A binder for this site on ribosomal RNA large subunit methyltransferase E from Desulfosudis oleivorans had to meet a chemically mixed surface. Aromatic rings and aliphatic side chains lay among many acidic groups and a few basic ones, mostly on helices. Covering nonpolar groups is generally favorable, but covering their charged neighbors strips away water, a cost that polar partners must repay.

Target sequence: MKRDPTKGRKTPDHYARKAKTEHYPARSVYKLQEIQKKHNVLKPGNAVLDLGCFPGSWMMFAAETVGRGGKVTGIDLKKVATHMPAQATSLQEDIYEIDREALAGTLGPLDVVLSDMAPDTMGNKFTDAARSFHLAAAALDLALFLLKPGGHFVCKVFQGEDFQNFVNMVKAEFERHKVFKPETCRKDSKETYVIGFSKKESTHVGS

Starting minibinder, 79 residues: GLSPEARAELRRLKRLLRRKVREIRDPEQRRRAAGFGRILIARMPSPEEFRKHLRQIIEELEEKGYPEAVEKFREVLRS

In silico complex, binder last:
């Protein structure tokens, strides 16, 4: 065993090293693993849509979790080149341009929609927060169109002026919700996840 | 709750936005404008929030080089 042991406050990101060792394309997979451990949003046999799937780490983990009886479809602007299990496929599409009726016909009703989409950052935190909100709102709109009643939604969104508005949008459409910041996120990151559990029936909301 | 006047204004903005998206001739720009339009129509709770997000979306479209969509969305903002 000839590994260079590196430990200390100056070492590279622990999770980036772990992802390389475990053959995941990116450390972001550990955010989804943490959500899964705490909230159990993915189950064997689930049909799953992964928005912002490049480079494929979330797709890989989701496919492993739902198993060969399930299905994972990923959507990203970028092509996913990573080899995927048979139950996982990716589409190169733009969330703002996608034909959602055609997508519904191809995918059928979904159990879970995941979104790890973020804007290309240009260093302007107010513009980035607004763009994150627009991506998150688009993900929610698509998820509400595709999810079965009782389905779940997991979505990255940046803290900012519109963050609470987004939480309220999720709260209105799901029976329960959580705001969750994974331990694997850098402490100064504005990244947060909003989880919607069990999409409400599309009929009138009775009290 | 919105006042009757604000609710009517929001409905007017939504109708106008739908019309302006349909006027876009470039298919790529029309599809992208429609995507943003769905957010404004479905999720904005007031005319003030609608206009705020419309301004932000115009900035994004301008940066990414969608001049026809920008023109049409500015017409909604200026209405």
């Amino acid at each position: 065993m000839k590994r260079d042991p590196t430990k200390g406050r100056k070492t590279p990101d622990h999770y980036a090293r772990k992802a390389k060792t475990e053959h995941y394309p990116a450390r972001s997979v550990y955010k989804l693993q943490e959500i899964q451990k705490k909230h159990n949003v993915l189950k064997p046999g689930n049909a799953v849509l992964d928005l912002g799937c490049f480079p494929g780490s979330w797709m890989m983990f989701a496919a492993e979790t739902v198993g060969r009886g399930g299905k994972v479809t990923g959507i990203d602007l970028k092509k996913v080149a990573t080899h995927m299990p048979a139950q996982a496929t990716s589409l190169q599409e733009d969330i703002y341009e996608i034909d959602r009726e055609a997508l519904a016909g191809t995918l059928g009703p979904l159990d879970v929609v995941l979104s790890d989409m973020a804007p290309d950052t240009m260093g302007n935190k107010f513009t980035d927060a607004a763009r994150s909100f627009h991506l998150a709102a688009a993900a929610l709109d698509l998820a509400l169109f595709l999810l079965k009643p009782g389905g779940h939604f997991v979505c990255k969104v940046f803290q900012g002026e519109d963050f609470q508005n987004f939480v309220n949008m999720v709260k209105a459409e799901f029976e329960r919700h959580k705001v969750f910041k994974p331990e694997t996120c850098r402490k100064d990151s504005k990244e947060t996840y909003v989880i919607g559990f069990s999409k409400k029936e599309s009929t009138h909301v009775g009290s | 709750g919105l006042s009757p006047e604000a609710r009517a204004e929001l409905r007017r903005l939504k109708r106008l936005l739908r019309r302006k998206v349909r006027e876009i001739r470039d298919p790529e720009q029309r599809r992208r404008a429609a995507g943003f339009g769905r957010i404004l129509i479905a999720r904005m709770p007031s005319p003030e929030e609608f206009r705020k997000h419309l301004r932000q979306i115009i900035e994004e479209l301008e940066e990414k080089g969608y001049p026809e969509a920008v023109e049409k969305f500015r017409e909604v903002l200026r209405s």

All structures and binding outcomes here were computed, with no experimental measurement behind them.

The binder's second helix initially faced target residues including Tyr96, Glu97, Arg100, Ala137 and Met169, while its third helix faced Arg131, Phe133, His134, Glu161 and Asp162. Each candidate carried one replacement in the template, meaning the best design up to that point.

## Candidate 1: Arg31Tyr

Set against the template, Arg31Tyr was predicted to underperform. Arg31, on the binder's second helix, had rested against the target's Glu97. The candidate could not be placed reliably on the target, so the tyrosine's contacts were unknown. A rigid ring may have fitted less easily than a flexible chain, and arginine stayed.

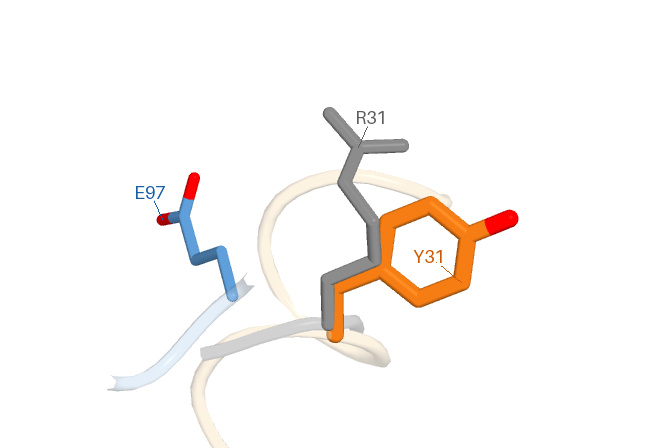
Arg31Tyr, with the old side chain in gray, the new one in orange and the target's Glu97 in blue. Only one of the repeated predictions is pictured each time, with dashes for its possible hydrogen bonds; a bond that most other predictions lack is treated as absent in the text.

## Candidate 2: Arg43Glu

Arg43Glu was expected to weaken binding and was set aside. Arg43, also on the second helix, had touched the target's Met169 and formed a salt bridge with its Glu173. No dependable binding geometry emerged for the candidate, but a shorter, negative side chain plausibly suited neither the nonpolar neighbor nor the acidic one.

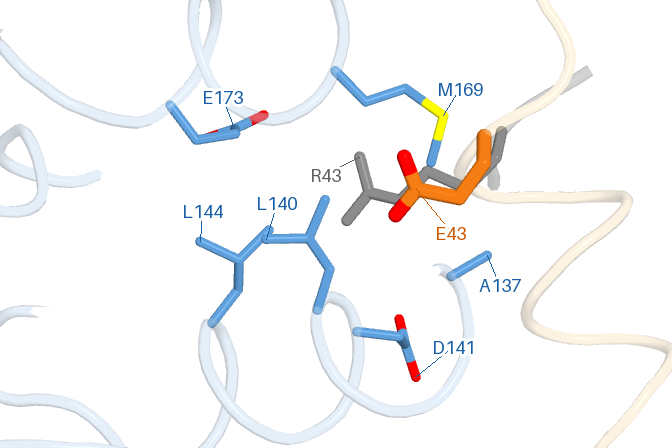
Arg43Glu with target residues Ala137, Leu140, Asp141, Leu144, Met169 and Glu173.

## Candidate 3: Met44Ser

The predicted effect of Met44Ser on binding was strongly negative. Met44, in a binder loop, had lain against the target's Phe133. The candidate's placement was uncertain, though a small, polar serine probably could not cover an aromatic ring as methionine had. The template kept Met44.

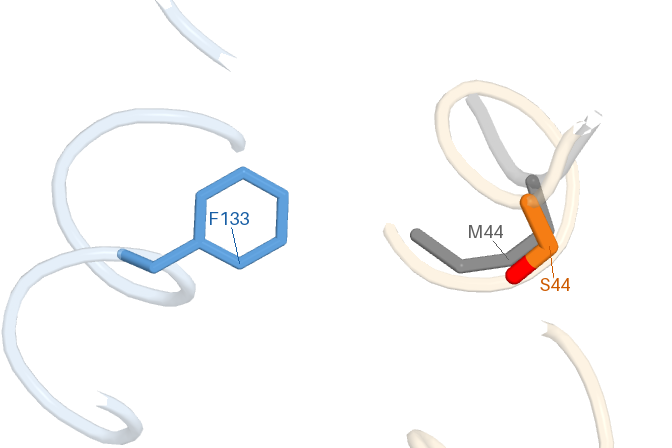
Met44Ser laid onto the template's pose, with the target's Phe133.

## Candidate 4: Arg32His

With Arg32His, affinity for the target was predicted to increase. From the second helix, Arg32 had formed salt bridges with the target's Asp94 and Glu97 while pressing against Tyr96 and Glu97. Histidine preserved that packing and exchanged the bridges for a hydrogen bond to Glu97.

A compact ring has less freedom of motion to lose on binding, and it may have been cheaper to dehydrate than a charged arginine. This candidate became the template.

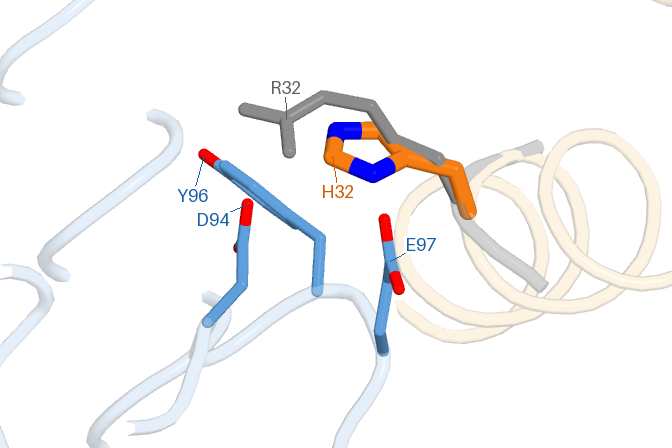
Arg32His with target residues Asp94, Tyr96 and Glu97.

## Candidate 5: Gln56Met

Gln56Met roughly matched the template in predicted binding. In that template, Gln56 on the third helix had hydrogen-bonded to the target's His134. Methionine leaned on the target's Ala130 instead, and the binder's His53 stopped packing against the target's Asp162. Gains and losses seemed to cancel, and glutamine remained.

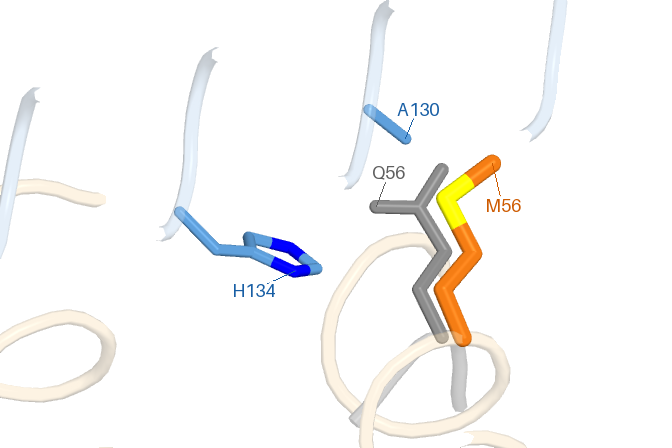
Gln56Met with target residues Ala130 and His134.

## Candidate 6: Phe36Ser

Phe36Ser was expected to weaken binding greatly and was dropped. The ring of Phe36, on the second helix, had met the target's Tyr96. The candidate yielded no trustworthy arrangement of the complex, but the likely cost was the loss of a broad nonpolar face that serine could not supply.

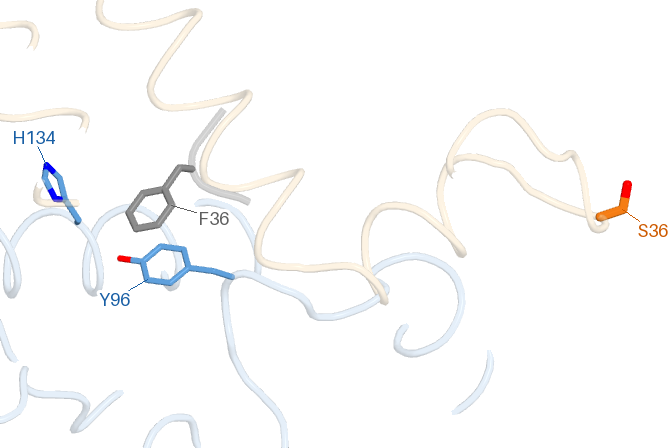
Phe36Ser laid onto the template's pose, with the target's Tyr96 and His134.

## Candidate 7: Glu28Gln

The computed effect of Glu28Gln on binding was positive. Glu28, on the second helix, had held a negative charge close to the target's Glu97, itself negative. Glutamine packed against that residue and hydrogen-bonded to it, while the binder's Lys64 gained a salt bridge with the target's Asp94.

An amide is about the size of a carboxylate but is neutral and can donate hydrogen bonds, so the replacement probably turned repulsion into attraction. Gln28 joined His32 in the template.

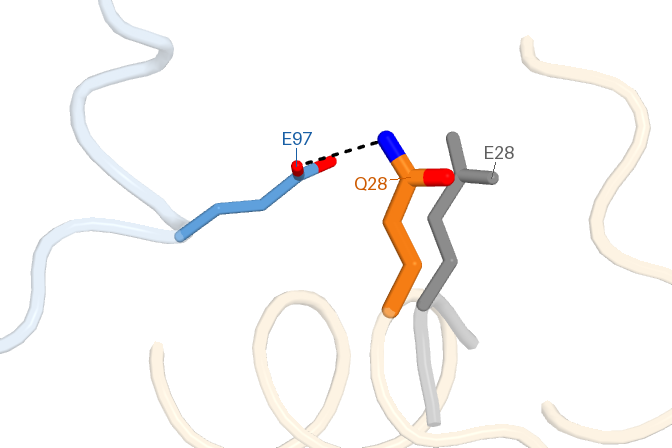
Glu28Gln with the target's Glu97.

## Candidate 8: Phe36Tyr

With Phe36Tyr, modelled affinity stayed about level. Tyrosine sat against the target's Tyr96 as phenylalanine had, although the bridge from the binder's Lys64 to the target's Asp94 disappeared. Read alongside the serine result, this suggested that the ring mattered and that an added hydroxyl offered no net benefit. Phe36 was retained.

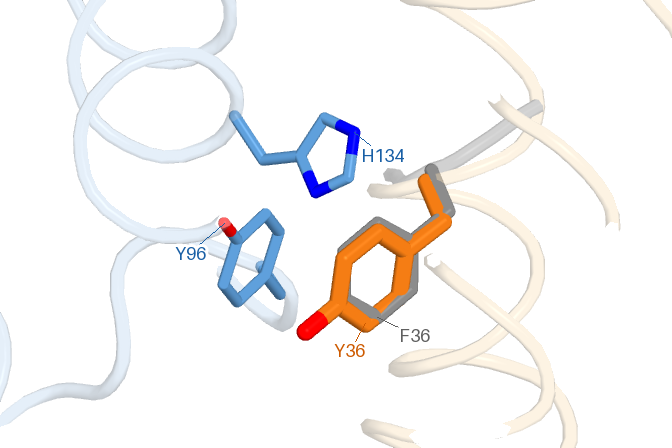
Phe36Tyr with target residues Tyr96 and His134.

## Candidate 9: Ala42Arg

Ala42Arg was predicted to perform about as well as the template. Ala42, on the second helix, had made no lasting contact with the target. Arginine reached a salt bridge with the target's Asp141 but also approached its positive Arg100, which may have offset the attraction.

Elsewhere, the binder's Arg31 gained a hydrogen bond to the backbone of the target's Glu97, and the binder's Phe36 met the target's His134. The added contacts brought no clear advantage, and alanine stayed.

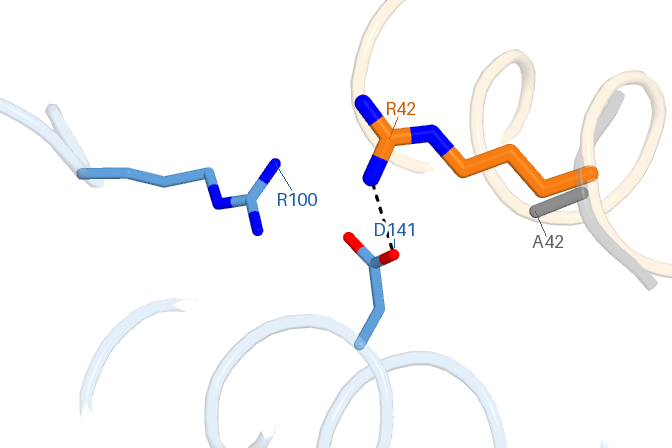
Ala42Arg with target residues Arg100 and Asp141.

## Candidate 10: Arg38Leu

Arg38Leu was expected to weaken binding sharply. Arg38, on the second helix, had lain against the target's Arg100 despite their like charges, and had also packed and formed a salt bridge with its Asp141. Leucine kept only the contact with Arg100. The binder also lost the hydrogen bond from its Gln28 to the target's Glu97 and the packing of its Ile57 against the target's His134.

Relieving the repulsion was apparently worth far less than the interactions surrendered, and Arg38 was kept.

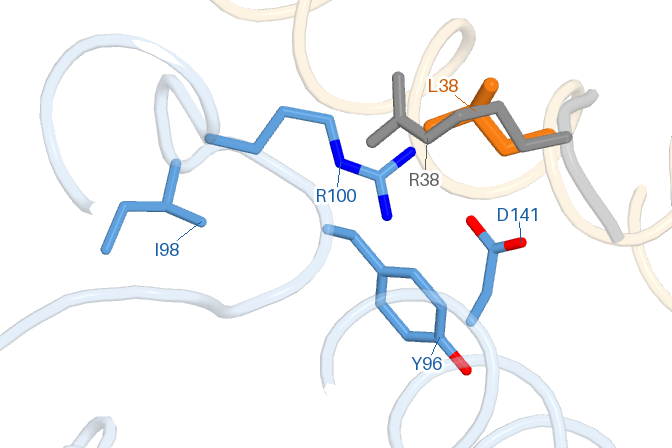
Arg38Leu with target residues Tyr96, Ile98, Arg100 and Asp141.

## Candidate 11: Glu60Gly

The modelled effect of Glu60Gly on binding was severely negative. Glu60, on the third helix, had rested against the target's Arg131 and hydrogen-bonded to its His134, whereas glycine held no stable contact. New interactions from the binder's Gln56 to the target's His134, and from the binder's Arg31 to the backbone of the target's Glu97, did not compensate. Glycine's flexibility may also have loosened the helix, and the template was unchanged.

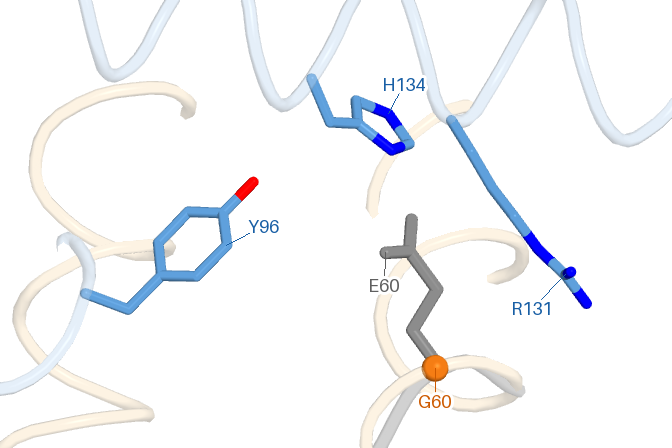
Glu60Gly with target residues Tyr96, Arg131 and His134.

## Candidate 12: His32Arg

With His32Arg, a return to the starting residue, affinity was predicted to decrease. Arginine recovered its salt bridges with the target's Asp94 and Glu97 in place of histidine's hydrogen bond. However, the binder's Glu60, Lys64 and Tyr66 lost their polar links to the target's His134, Asp94 and Glu97, respectively. Arginine may have competed with other binder residues for the same acidic partners, and His32 remained.

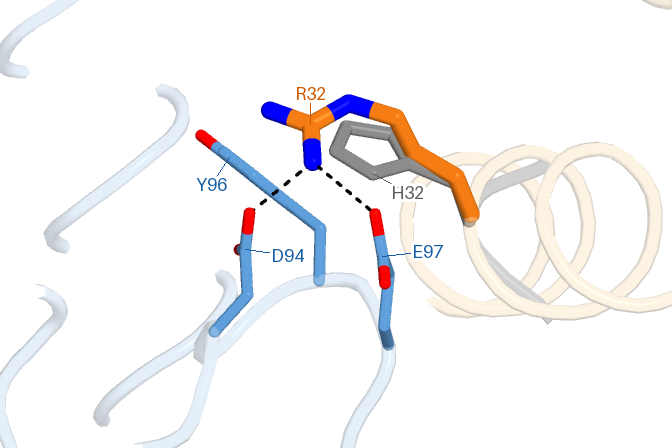
His32Arg with target residues Asp94, Tyr96 and Glu97.

## Candidate 13: Lys52Ala

Lys52Ala fell short of the template in predicted binding. Lys52, on the third helix, had formed salt bridges with the target's Glu161 and Asp162, while alanine made no persistent contact. This acidic patch appeared to reward a long, positive side chain, and lysine was retained.

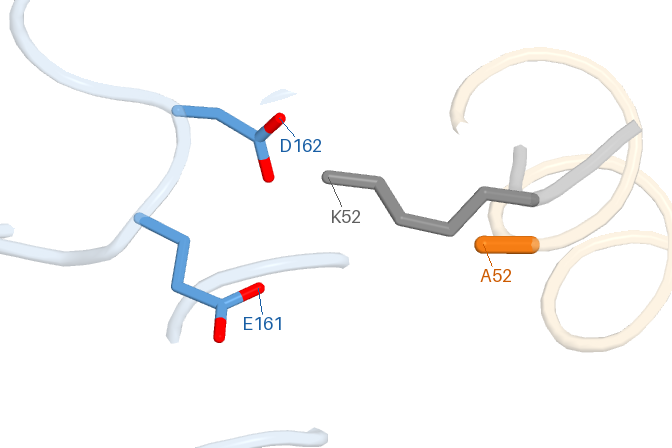
Lys52Ala with target residues Glu161 and Asp162.

## Candidate 14: Arg31Met

Arg31Met was expected to leave binding much as it was. Methionine lay against the target's Glu97 just as arginine had. Together with the tyrosine result, this implied that a flexible, unbranched chain mattered more here than a positive charge. The replacement was not carried forward.

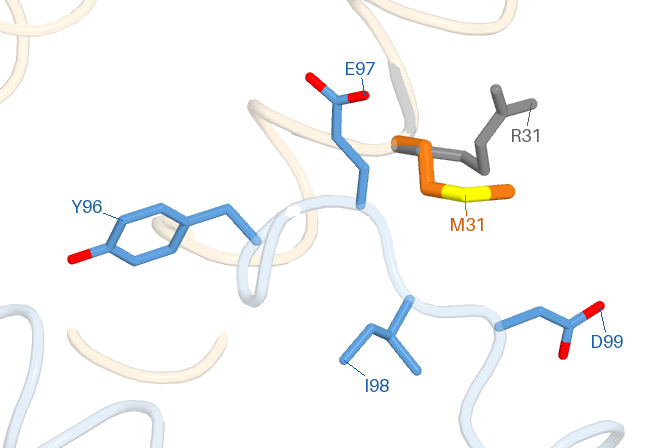
Arg31Met with target residues Tyr96, Glu97, Ile98 and Asp99.

## Candidate 15: Ile39Asn

The predicted effect of Ile39Asn on binding was large and negative. Ile39, on the second helix, had nestled against the target's His134, Ala137 and Ala138, of which asparagine reached only Ala137. The binder's Gln56 gained contact with the target's His134, while the binder's Lys64 lost its bridge to the target's Asp94.

Alanine side chains offer an amide no hydrogen bonds, so asparagine probably paid for dehydration while also packing less fully. Isoleucine stayed.

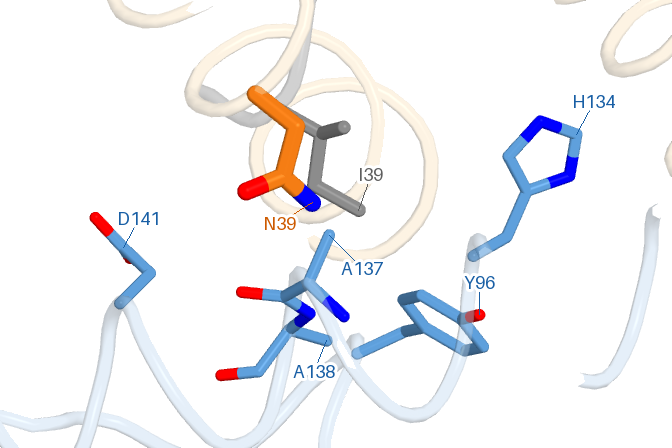
Ile39Asn with target residues Tyr96, His134, Ala137, Ala138 and Asp141.

## Candidate 16: Arg43Phe

With Arg43Phe, computed affinity increased. Phenylalanine gave up arginine's salt bridge with the target's Glu173, kept the contact with Met169 and spread across Ala137, Leu140, Asp141 and Leu144. The binder's Gln56 also came to rest against the target's His134.

This largely nonpolar patch seemed to value coverage above charge pairing, a reading that also fitted the poor showing of glutamate. The replacement was adopted.

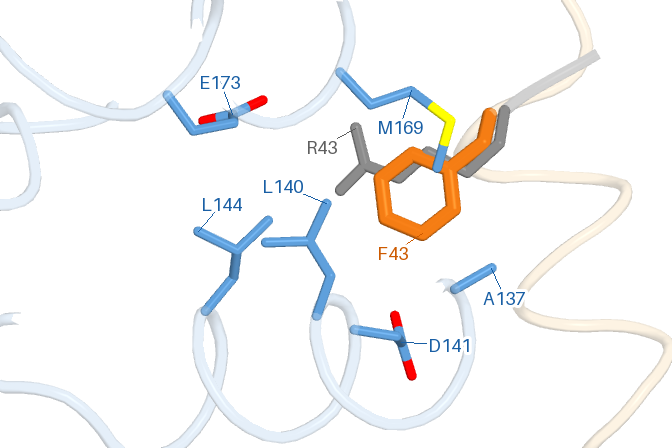
Arg43Phe with target residues Ala137, Leu140, Asp141, Leu144, Met169 and Glu173.

## The resulting design and the target's preferences

The best design overall combined Glu28Gln, Arg32His and Arg43Phe. It was predicted to bind far better than the starting design, and its interface was modelled with confidence.

Final sequence: GLSPEARAELRRLKRLLRRKVREIRDPQQRRHAAGFGRILIAFMPSPEEFRKHLRQIIEELEEKGYPEAVEKFREVLRS

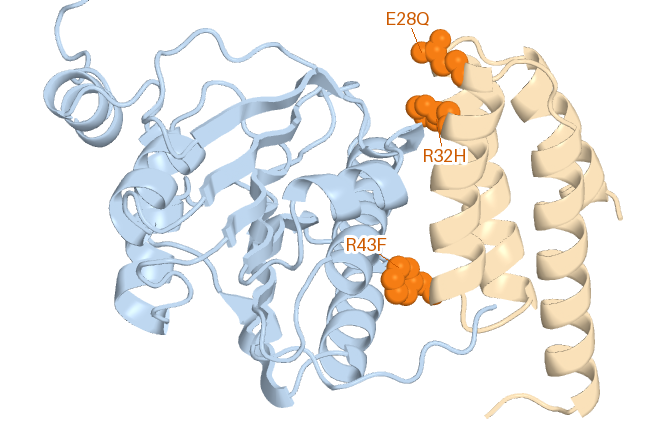
The whole final complex, with the target in pale blue, the binder in pale orange and the side chains that differ from the start as orange spheres.

The predictions favored a nonpolar core at the interface. This meant an aromatic ring at binder position 36 against the target's Tyr96, isoleucine at 39 against its His134, Ala137 and Ala138, phenylalanine at 43 over its Leu140, Leu144 and Met169, and methionine at 44 against its Phe133.

Around that core, they favored glutamine at binder position 28 and histidine at 32 as hydrogen-bond partners for the target's Glu97. Charged side chains were preferred where the binder's Arg38 met the target's Asp141, where Lys52 met the target's Glu161 and Asp162, and where Glu60 met the target's Arg131 and His134. Binder positions 31 and 56 tolerated methionine, and 42 tolerated arginine, without predicted gain.

The predictions argued against small or polar replacements at binder positions 36, 39 and 44, acids at 28 and 43, tyrosine at 31 and arginine at 32, and against stripping the charged side chains from 38, 52 or 60.